# Mutating a minibinder against a Veillonella helix-turn-helix protein

The target was a helix-turn-helix domain-containing protein from Veillonella, and the sequence used may represent just one domain of it. The site considered here comprised helical surface and loop residues, including both ends of the chain.

Target sequence: MMLIEKKVLYVAEAASLLGCCAQVVYQLIEAGKLQAYKEEGRKCWRIPAEALDLYIKNCQDSFLAK

Starting minibinder, 94 residues: SEEILAEMIRLMRELARVLGGFRRAYRRAYRDLIRALRRARRGGRKRLRIRFNRFVFSIMNAAERNGASPEFVEEIKKYLRRFLKLLEKLEEED

Predicted starting complex, target first:
């Protein structure tokens, strides 16, 4: 089940959905908490919607526990 | 199941009233969730869980950014947990 209708997102779009700045998104990617990739010949990260959905679900589970 | 969806809509409207101070931060996520609930009444339920997850995340971030009191956050969580229980019941019916 996809969290958002777009299949792949740029960092700015992911940051907007997460309610954080782009730097936080970069940190999540570096820490392995948010899966992302760069397409050949491109400078920017691409974030699959499934990866974003998984990260959000994990945060939600923690927030709503108890 | 129409009764479950009606209660879910009522819960979200009441929560929106409680959240008046965070409206801008969660407005799109709230609107998308309400639209998904209305569509689900006509049979389209695929996006309901996704919209709920995004709505919860938007509220988490808004509460943190605005320094919401622990008591206010806990009140919000009570509404969200009730909604989640209804969502699980609805998903089990399908």
């Amino acid at each position: 089940m996809m969290l958002i209708e777009k299949k792949v997102l740029y960092v700015a779009e992911a940051a907007s959905l997460l309610g954080c700045c782009a730097q936080v998104v970069y940190q999540l990617i570096e820490a392995g908490k948010l899966q992302a990739y760069k397409e050949e010949g491109r400078k920017c990260w691409r974030i699959p919607a499934e990866a974003l959905d998984l990260y959000i679900k994990n945060c939600q589970d923690s927030f709503l526990a108890k | 199941s129409e009764e479950i969806l009606a209660e879910m809509i009522r819960l979200m409207r009441e929560l929106a009233r409680v959240l008046g101070g965070f409206r801008r931060a969660y407005r799109r996520a709230y609107r998308d969730l309400i639209r998904a609930l209305r569509r689900a009444r006509r049979g389209g339920r695929k996006r309901l869980r996704i919209r709920f997850n995004r709505f919860v995340f938007s509220i988490m971030n808004a509460a943190e950014r605005n320094g919401a009191s622990p008591e206010f956050v806990e009140e919000i969580k009570k509404y969200l947990r009730r909604f989640l229980k209804l969502l699980e019941k609805l998903e089990e019916e399908d």

All structures and binding effects described here came from computation rather than measurement. Each trial mutated the template, meaning the best binder so far. The starting design could not be placed on the target with confidence.

## Trial 1. Lysine 46 to glutamate

Engagement of the target was predicted to stay about the same with lysine 46 changed to glutamate. This reversed a charge in a binder loop, but neither version had a reliable placement from which to read contacts. The starting design remained the template.

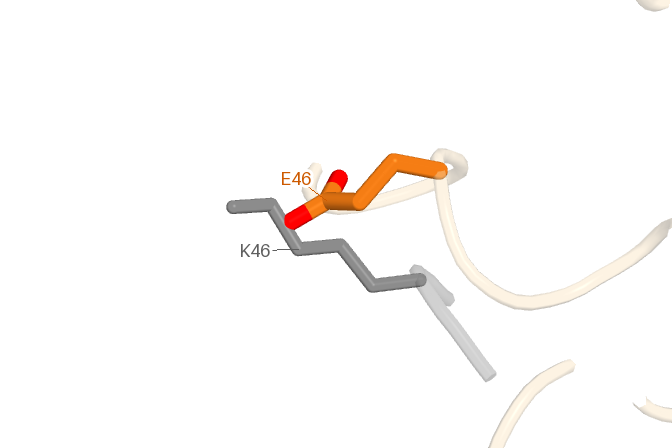
Lysine 46 to glutamate, with the old side chain gray and the new one orange; target residues, blue in these close-ups, are too distant to appear here. Each close-up shows one of several predicted models, with close polar atoms joined by dashes; a bond that most other predictions lack is treated as absent in the text.

## Trial 2. Arginine 65 to histidine

When arginine 65 was changed to histidine, binding was expected to persist essentially unchanged. A long, positive side chain on helix 3 became a shorter, mostly neutral ring. The binder's position stayed uncertain, and the mutation was dropped.

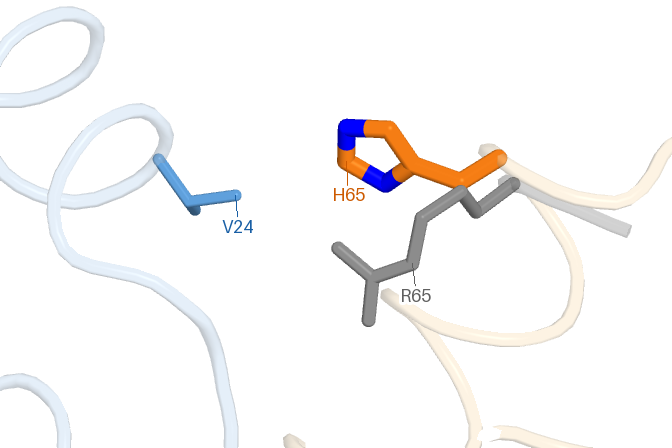
Arginine 65 to histidine near target Val24, with the old binder superimposed on the new pose.

## Trial 3. Arginine 47 to alanine, leucine 84 to proline

Arginine 47 to alanine with leucine 84 to proline was a probable wash in the predictions. The first trimmed a charged side chain from helix 3, and the second put a helix-breaking residue in helix 4. No trustworthy complex emerged, so the result said little about either position. Neither mutation was kept.

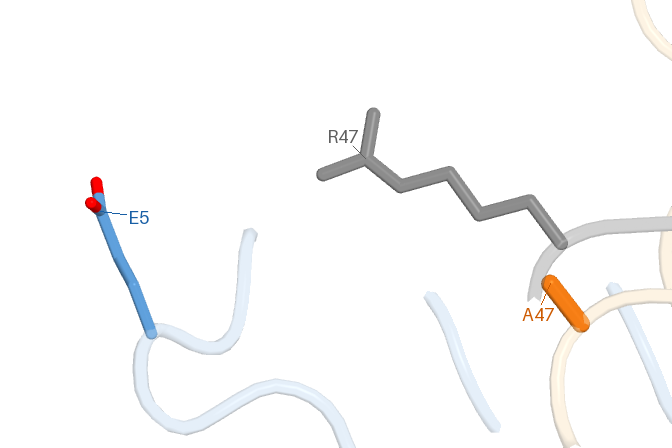
Arginine 47 to alanine, shown with target Glu5.

## Trial 4. Mutations at positions 51, 65, 80 and 81

With arginine 51 to leucine, arginine 65 to tyrosine, leucine 80 to proline and arginine 81 to asparagine, predicted engagement waned. The first two lay in helix 3 and the others in helix 4, and there were no dependable contacts to explain the decline. Proline lacks the backbone hydrogen that a helix needs for bonding and may have disturbed helix 4, although the preceding proline variant had shown no net cost. The template stood.

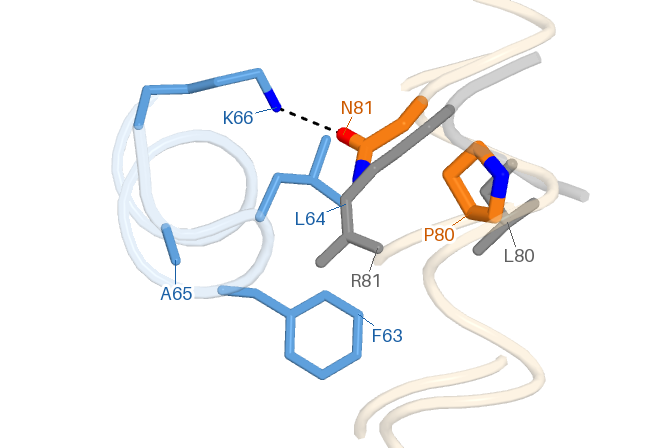
Arginine 81 to asparagine and leucine 80 to proline, with target Phe63, Leu64, Ala65 and Lys66.

## Trial 5. Mutations at positions 49, 54, 60 and 73

When arginine 49 to threonine, arginine 54 to glutamine, methionine 60 to phenylalanine and valine 73 to isoleucine were applied, binding was expected to weaken. Helix 3 lost positive charge and gained an aromatic ring, while position 73 in helix 4 grew slightly. With the docking still unresolved, no cause could be assigned, and the set was discarded.

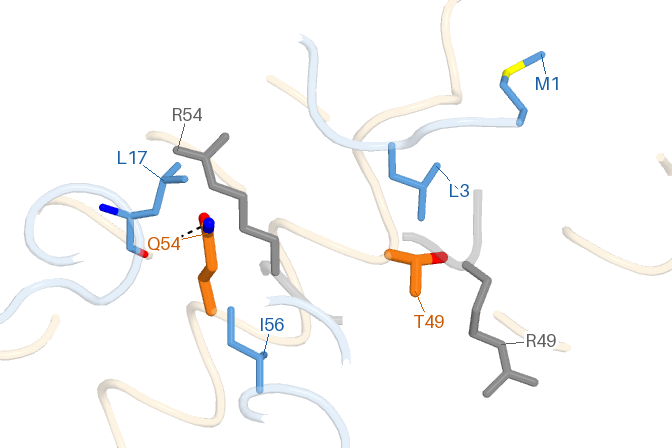
Arginine 54 to glutamine and arginine 49 to threonine, with target Met1, Leu3, Leu17 and Ile56.

## Trial 6. Asparagine 53 to alanine, arginine 54 to tyrosine

Asparagine 53 to alanine with arginine 54 to tyrosine was computed to be a probable improvement. The binder now had a credible placement, with helix 3 against the target. Binder Ala53 rested on target Gln60, and binder Tyr54 on target Ile56.

Alanine favors a helix more than asparagine does, and an aromatic ring suits a nonpolar isoleucine better than a charged group does. Either effect could have contributed. Both mutations entered the template.

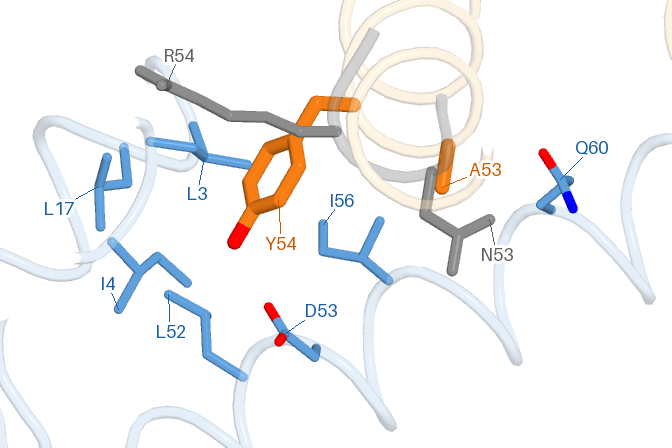
Arginine 54 to tyrosine and asparagine 53 to alanine, with target residues including Leu3, Leu17, Ile56 and Gln60.

## Trial 7. Mutations at positions 36, 50, 54 and 58

With alanine 36 to glutamate, isoleucine 50 to lysine, tyrosine 54 to phenylalanine and serine 58 to lysine, modelled engagement intensified. On binder helix 3, Ile50 had lain against target Asp53 and Lys57. Lys50 kept the contact with that aspartate and added a salt bridge to it, a plausible source of the gain, though it was not tested alone.

Binder Phe54 still met target Ile56, so that contact needed no hydroxyl. Binder Lys58 only grazed target Leu17, and position 36 in helix 2 had no lasting contact before or after. All four mutations were carried forward.

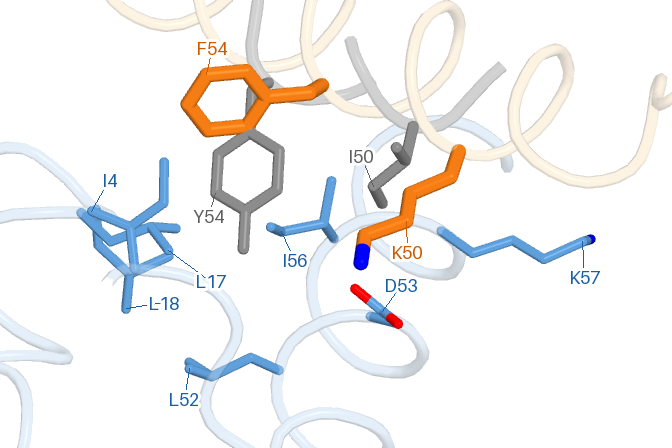
Tyrosine 54 to phenylalanine and isoleucine 50 to lysine, with target residues including Asp53, Ile56 and Lys57.

## Trial 8. Arginine 81 to tryptophan

When arginine 81 was changed to tryptophan, the hold on the target was expected to weaken. Both residues, on helix 4, leaned on target Leu64 and hydrogen-bonded to its backbone. Tryptophan also reached target Lys66, and binder Lys58 gained a hydrogen bond to the backbone of target Leu17.

However, binder Phe52 and Lys77 both lost their packing against target Leu64. The bulky ring may have disrupted a fit worth more than the new contacts. The template kept Arg81.

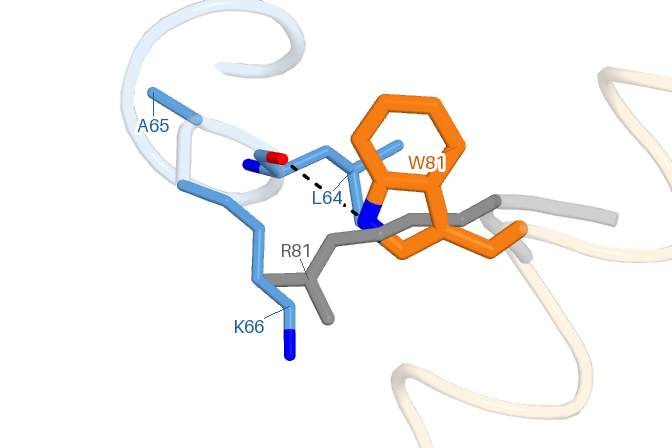
Arginine 81 to tryptophan, with target Leu64, Ala65 and Lys66.

## Trial 9. Methionine 60 to alanine

Methionine 60 to alanine brought a probable improvement in predicted binding. On helix 3, the methionine had touched target Cys59 and Phe63, whereas alanine touched only Phe63. Because this mutation came alone, the gain belonged to it despite the lost contact. A small side chain perhaps let the helix sit more comfortably against the target's ring. Ala60 joined the template.

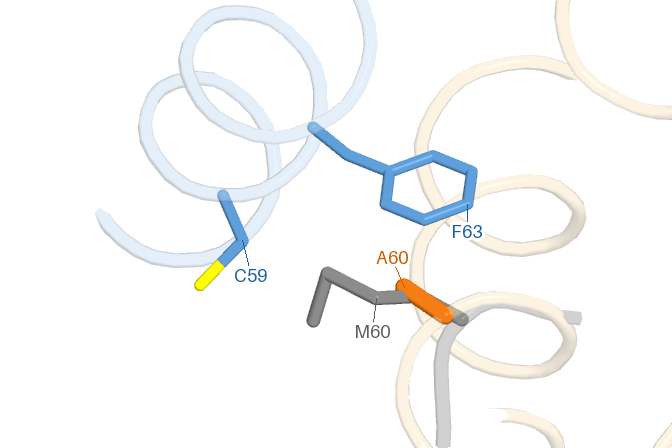
Methionine 60 to alanine, with target Cys59 and Phe63.

## Trial 10. Asparagine 61 to glutamine, proline 70 to glutamate

Engagement by the variant carrying asparagine 61 to glutamine and proline 70 to glutamate was predicted to intensify. On helix 3, Asn61 had scarcely reached target Leu18, but glutamine, one methylene longer, hydrogen-bonded to its backbone. Binder Arg65 also gained a hydrogen bond to the backbone of target Gly19, and binder Ile59 settled against target Phe63.

Position 70 had no persistent target contact in either form, though replacing proline could have altered helix 4. The credit could not be divided, and both mutations were retained.

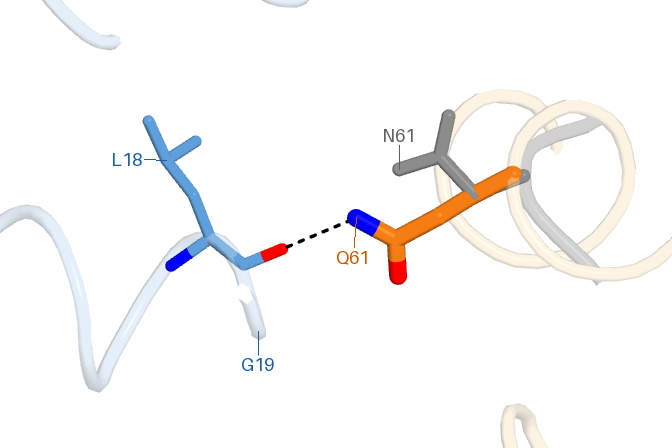
Asparagine 61 to glutamine, with target Leu18 and Gly19.

## Trial 11. Lysine 50 to methionine, valine 73 to isoleucine

When lysine 50 to methionine and valine 73 to isoleucine were applied, binding was expected to hold roughly steady. In this template, Lys50 lay against target Met1, Met2, Leu3 and Asp53, with a hydrogen bond to the Met1 backbone and the salt bridge to Asp53. Methionine gave up both polar bonds and contacted target Met1, Asp53, Ile56 and Lys57.

Either residue at binder position 73 met target Phe63, while binder Arg81 lost a hydrogen bond to the backbone of target Ala65. New nonpolar packing may have offset the losses, suggesting that the salt bridge was replaceable. The template was unchanged.

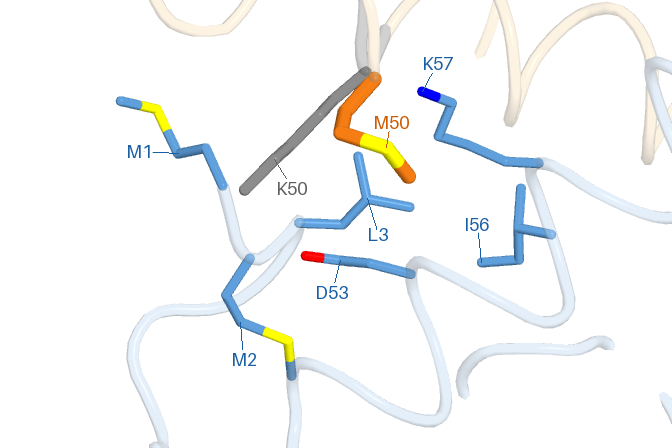
Lysine 50 to methionine, with target Met1, Met2, Leu3, Asp53, Ile56 and Lys57.

## Trial 12. Mutations at positions 54, 57, 73 and 81

Phenylalanine 54 to tyrosine, phenylalanine 57 to histidine, valine 73 to isoleucine and arginine 81 to tyrosine together gave a large predicted impairment. The binder could no longer be placed reliably.

In the template, Phe54 had covered target Leu3 and Ile56, and Phe57, also on helix 3, had nestled among target Leu18, Tyr55, Ile56 and Cys59. Binder Val73 had met target Phe63, and binder Arg81 had bonded to the backbone of target Leu64 and Ala65. Polar histidine in a largely hydrophobic patch was one suspect, and another aromatic at position 81 was a second, but neither was isolated. The set was rejected.

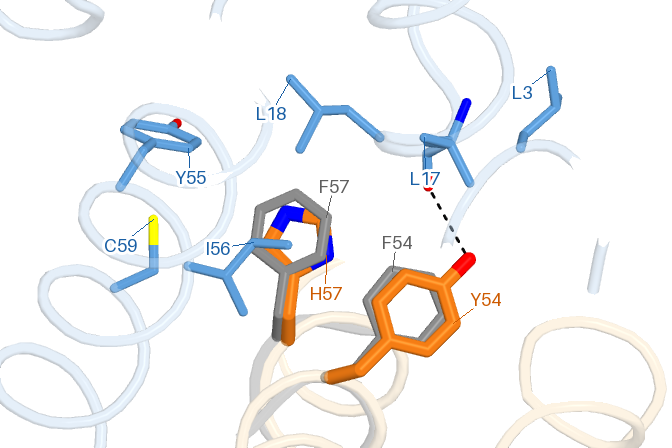
Phenylalanine 57 to histidine and phenylalanine 54 to tyrosine, with target Leu3, Leu17, Leu18, Tyr55, Ile56 and Cys59.

## Trial 13. Alanine 16 to glycine, lysine 85 to arginine

With alanine 16 to glycine and lysine 85 to arginine, computed engagement persisted about unchanged. These positions, in helices 1 and 4, made no stable contact with the target in either form, which probably explained the tolerance. Binder Lys50 lost its packing with target Met1, and binder Arg81 its bond to target Ala65, at no evident cost. Neither mutation was adopted.

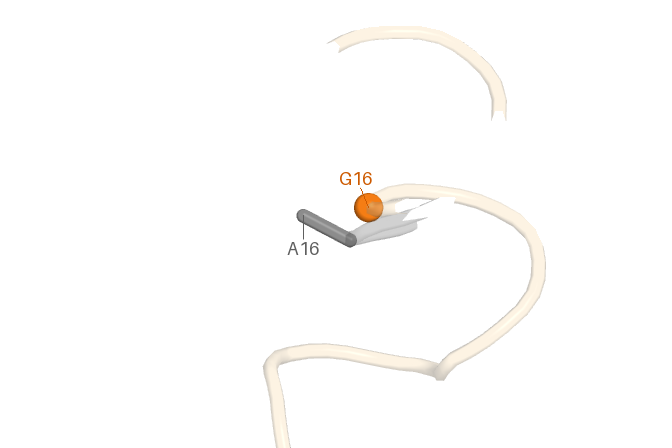
Alanine 16 to glycine, with no target residue near enough to show.

## Trial 14. Arginine 51 to alanine, phenylalanine 54 to arginine

When arginine 51 to alanine and phenylalanine 54 to arginine were applied, binding was expected to weaken. Both original helix 3 residues had touched target Leu3, and neither replacement did. Binder Arg54 still met target Ile56 and formed a salt bridge with target Asp53, while binder Lys58 bonded to the backbone of target Leu17.

Packing also disappeared between binder Lys50 and target Met1, and between binder Ile59 and target Phe63. The added polar bonds apparently did not repay the lost nonpolar contact, and the template stood.

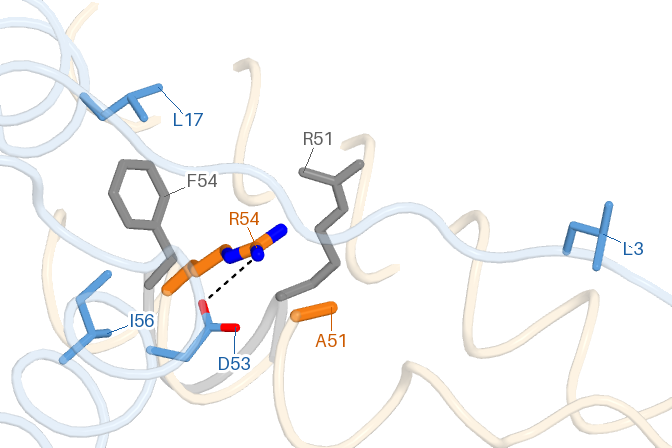
Phenylalanine 54 to arginine and arginine 51 to alanine, with target Leu3, Leu17, Asp53 and Ile56.

## Trial 15. Phenylalanines 22 and 54 to tyrosine

Phenylalanine 22 to tyrosine with phenylalanine 54 to tyrosine was modelled as a probable wash. Binder position 22, in a loop, had no sustained target contact either way. The ring at position 54 left target Leu3 and Ile56 to lie against target Leu17 and hydrogen-bond to its backbone.

Those interactions may have balanced the losses, which included the packing of binder Lys50, Phe52 and Ile59 against target Met1, Leu64 and Phe63, respectively. Tyr54 alone thus seemed an unlikely cause of the collapse in trial 12. The template kept both phenylalanines.

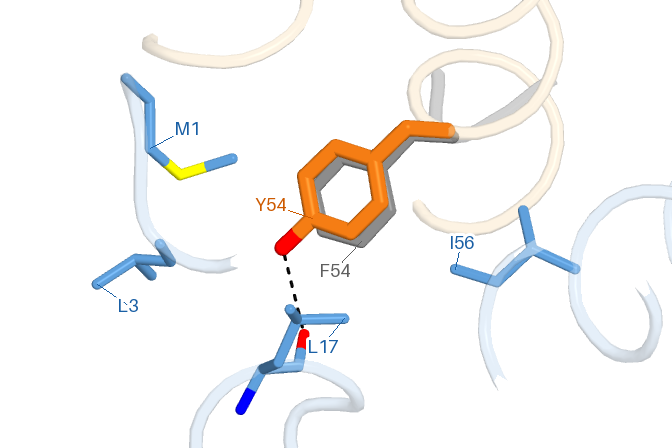
Phenylalanine 54 to tyrosine, with target Met1, Leu3, Leu17 and Ile56.

## Trial 16. Lysine 50 to isoleucine, phenylalanine 54 to arginine

With lysine 50 to isoleucine and phenylalanine 54 to arginine, predicted engagement waned sharply. Both mutations restored starting residues on helix 3. Binder Ile50 touched target Asp53 without a salt bridge and no longer reached target Met1, Met2 or Leu3. Binder Arg54 merely brushed target Asp53 and Ile56.

Unlike the variants in trials 11 and 14, this one had neither the ring at position 54 nor a salt bridge to target Asp53 from these positions, which may explain the larger decline. It was discarded.

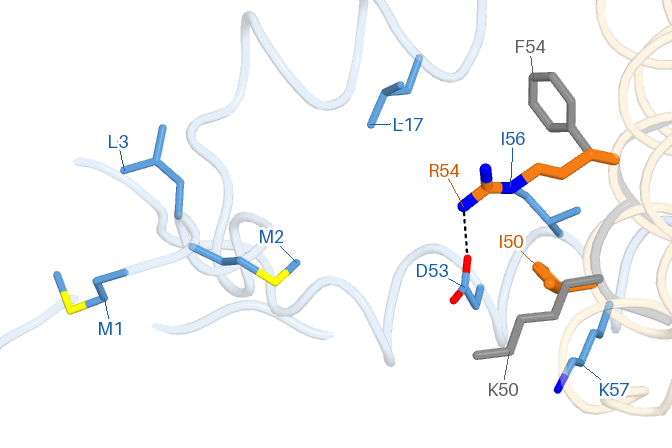
Lysine 50 to isoleucine and phenylalanine 54 to arginine, with target residues including Met1, Leu3, Asp53 and Ile56.

## The final design

The best design was the template from trial 10, predicted to be far better than the start and modelled with a confident interface. Its new residues were Glu36, Lys50, Ala53, Phe54, Lys58, Ala60, Gln61 and Glu70.

Final sequence: SEEILAEMIRLMRELARVLGGFRRAYRRAYRDLIRELRRARRGGRKRLRKRFAFFVFKIAQAAERNGASEEFVEEIKKYLRRFLKLLEKLEEED

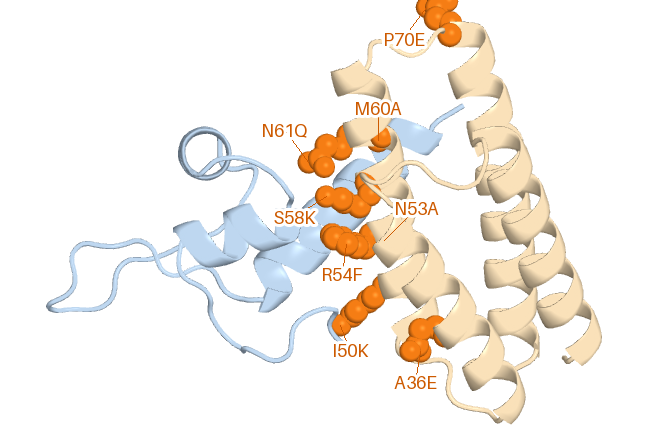
The whole final complex, with the target pale blue, the binder pale orange and side chains that differ from the start as orange spheres.

## What this target wants from a binder

The predictions favored a largely nonpolar face on binder helix 3. Position 54 did best with an aromatic ring, either phenylalanine or tyrosine. Beside it, binder Phe57 occupied the patch formed by target Leu18, Tyr55, Ile56 and Cys59, though it was never mutated alone. Small residues were favored at position 60, facing target Phe63, and less certainly at position 53, facing target Gln60. Binder Phe52, Val56 and Ile59, with Val73, Lys77 and Leu80 from helix 4, surrounded target Phe63 and Leu64.

Around this core, the predictions favored long polar side chains. Binder Lys50 paired with target Asp53, although a methionine variant did about as well. Binder Gln61 and Arg65 bonded to the target backbone at Leu18 and Gly19, and binder Lys77 and Arg81 did so from Phe63 to Ala65.

The predictions disfavored methionine at position 60, tryptophan at 81, and combinations that put arginine at 54 or histidine at 57. An extra hydrogen bond or salt bridge did not improve the variants that gave up nonpolar packing along the way.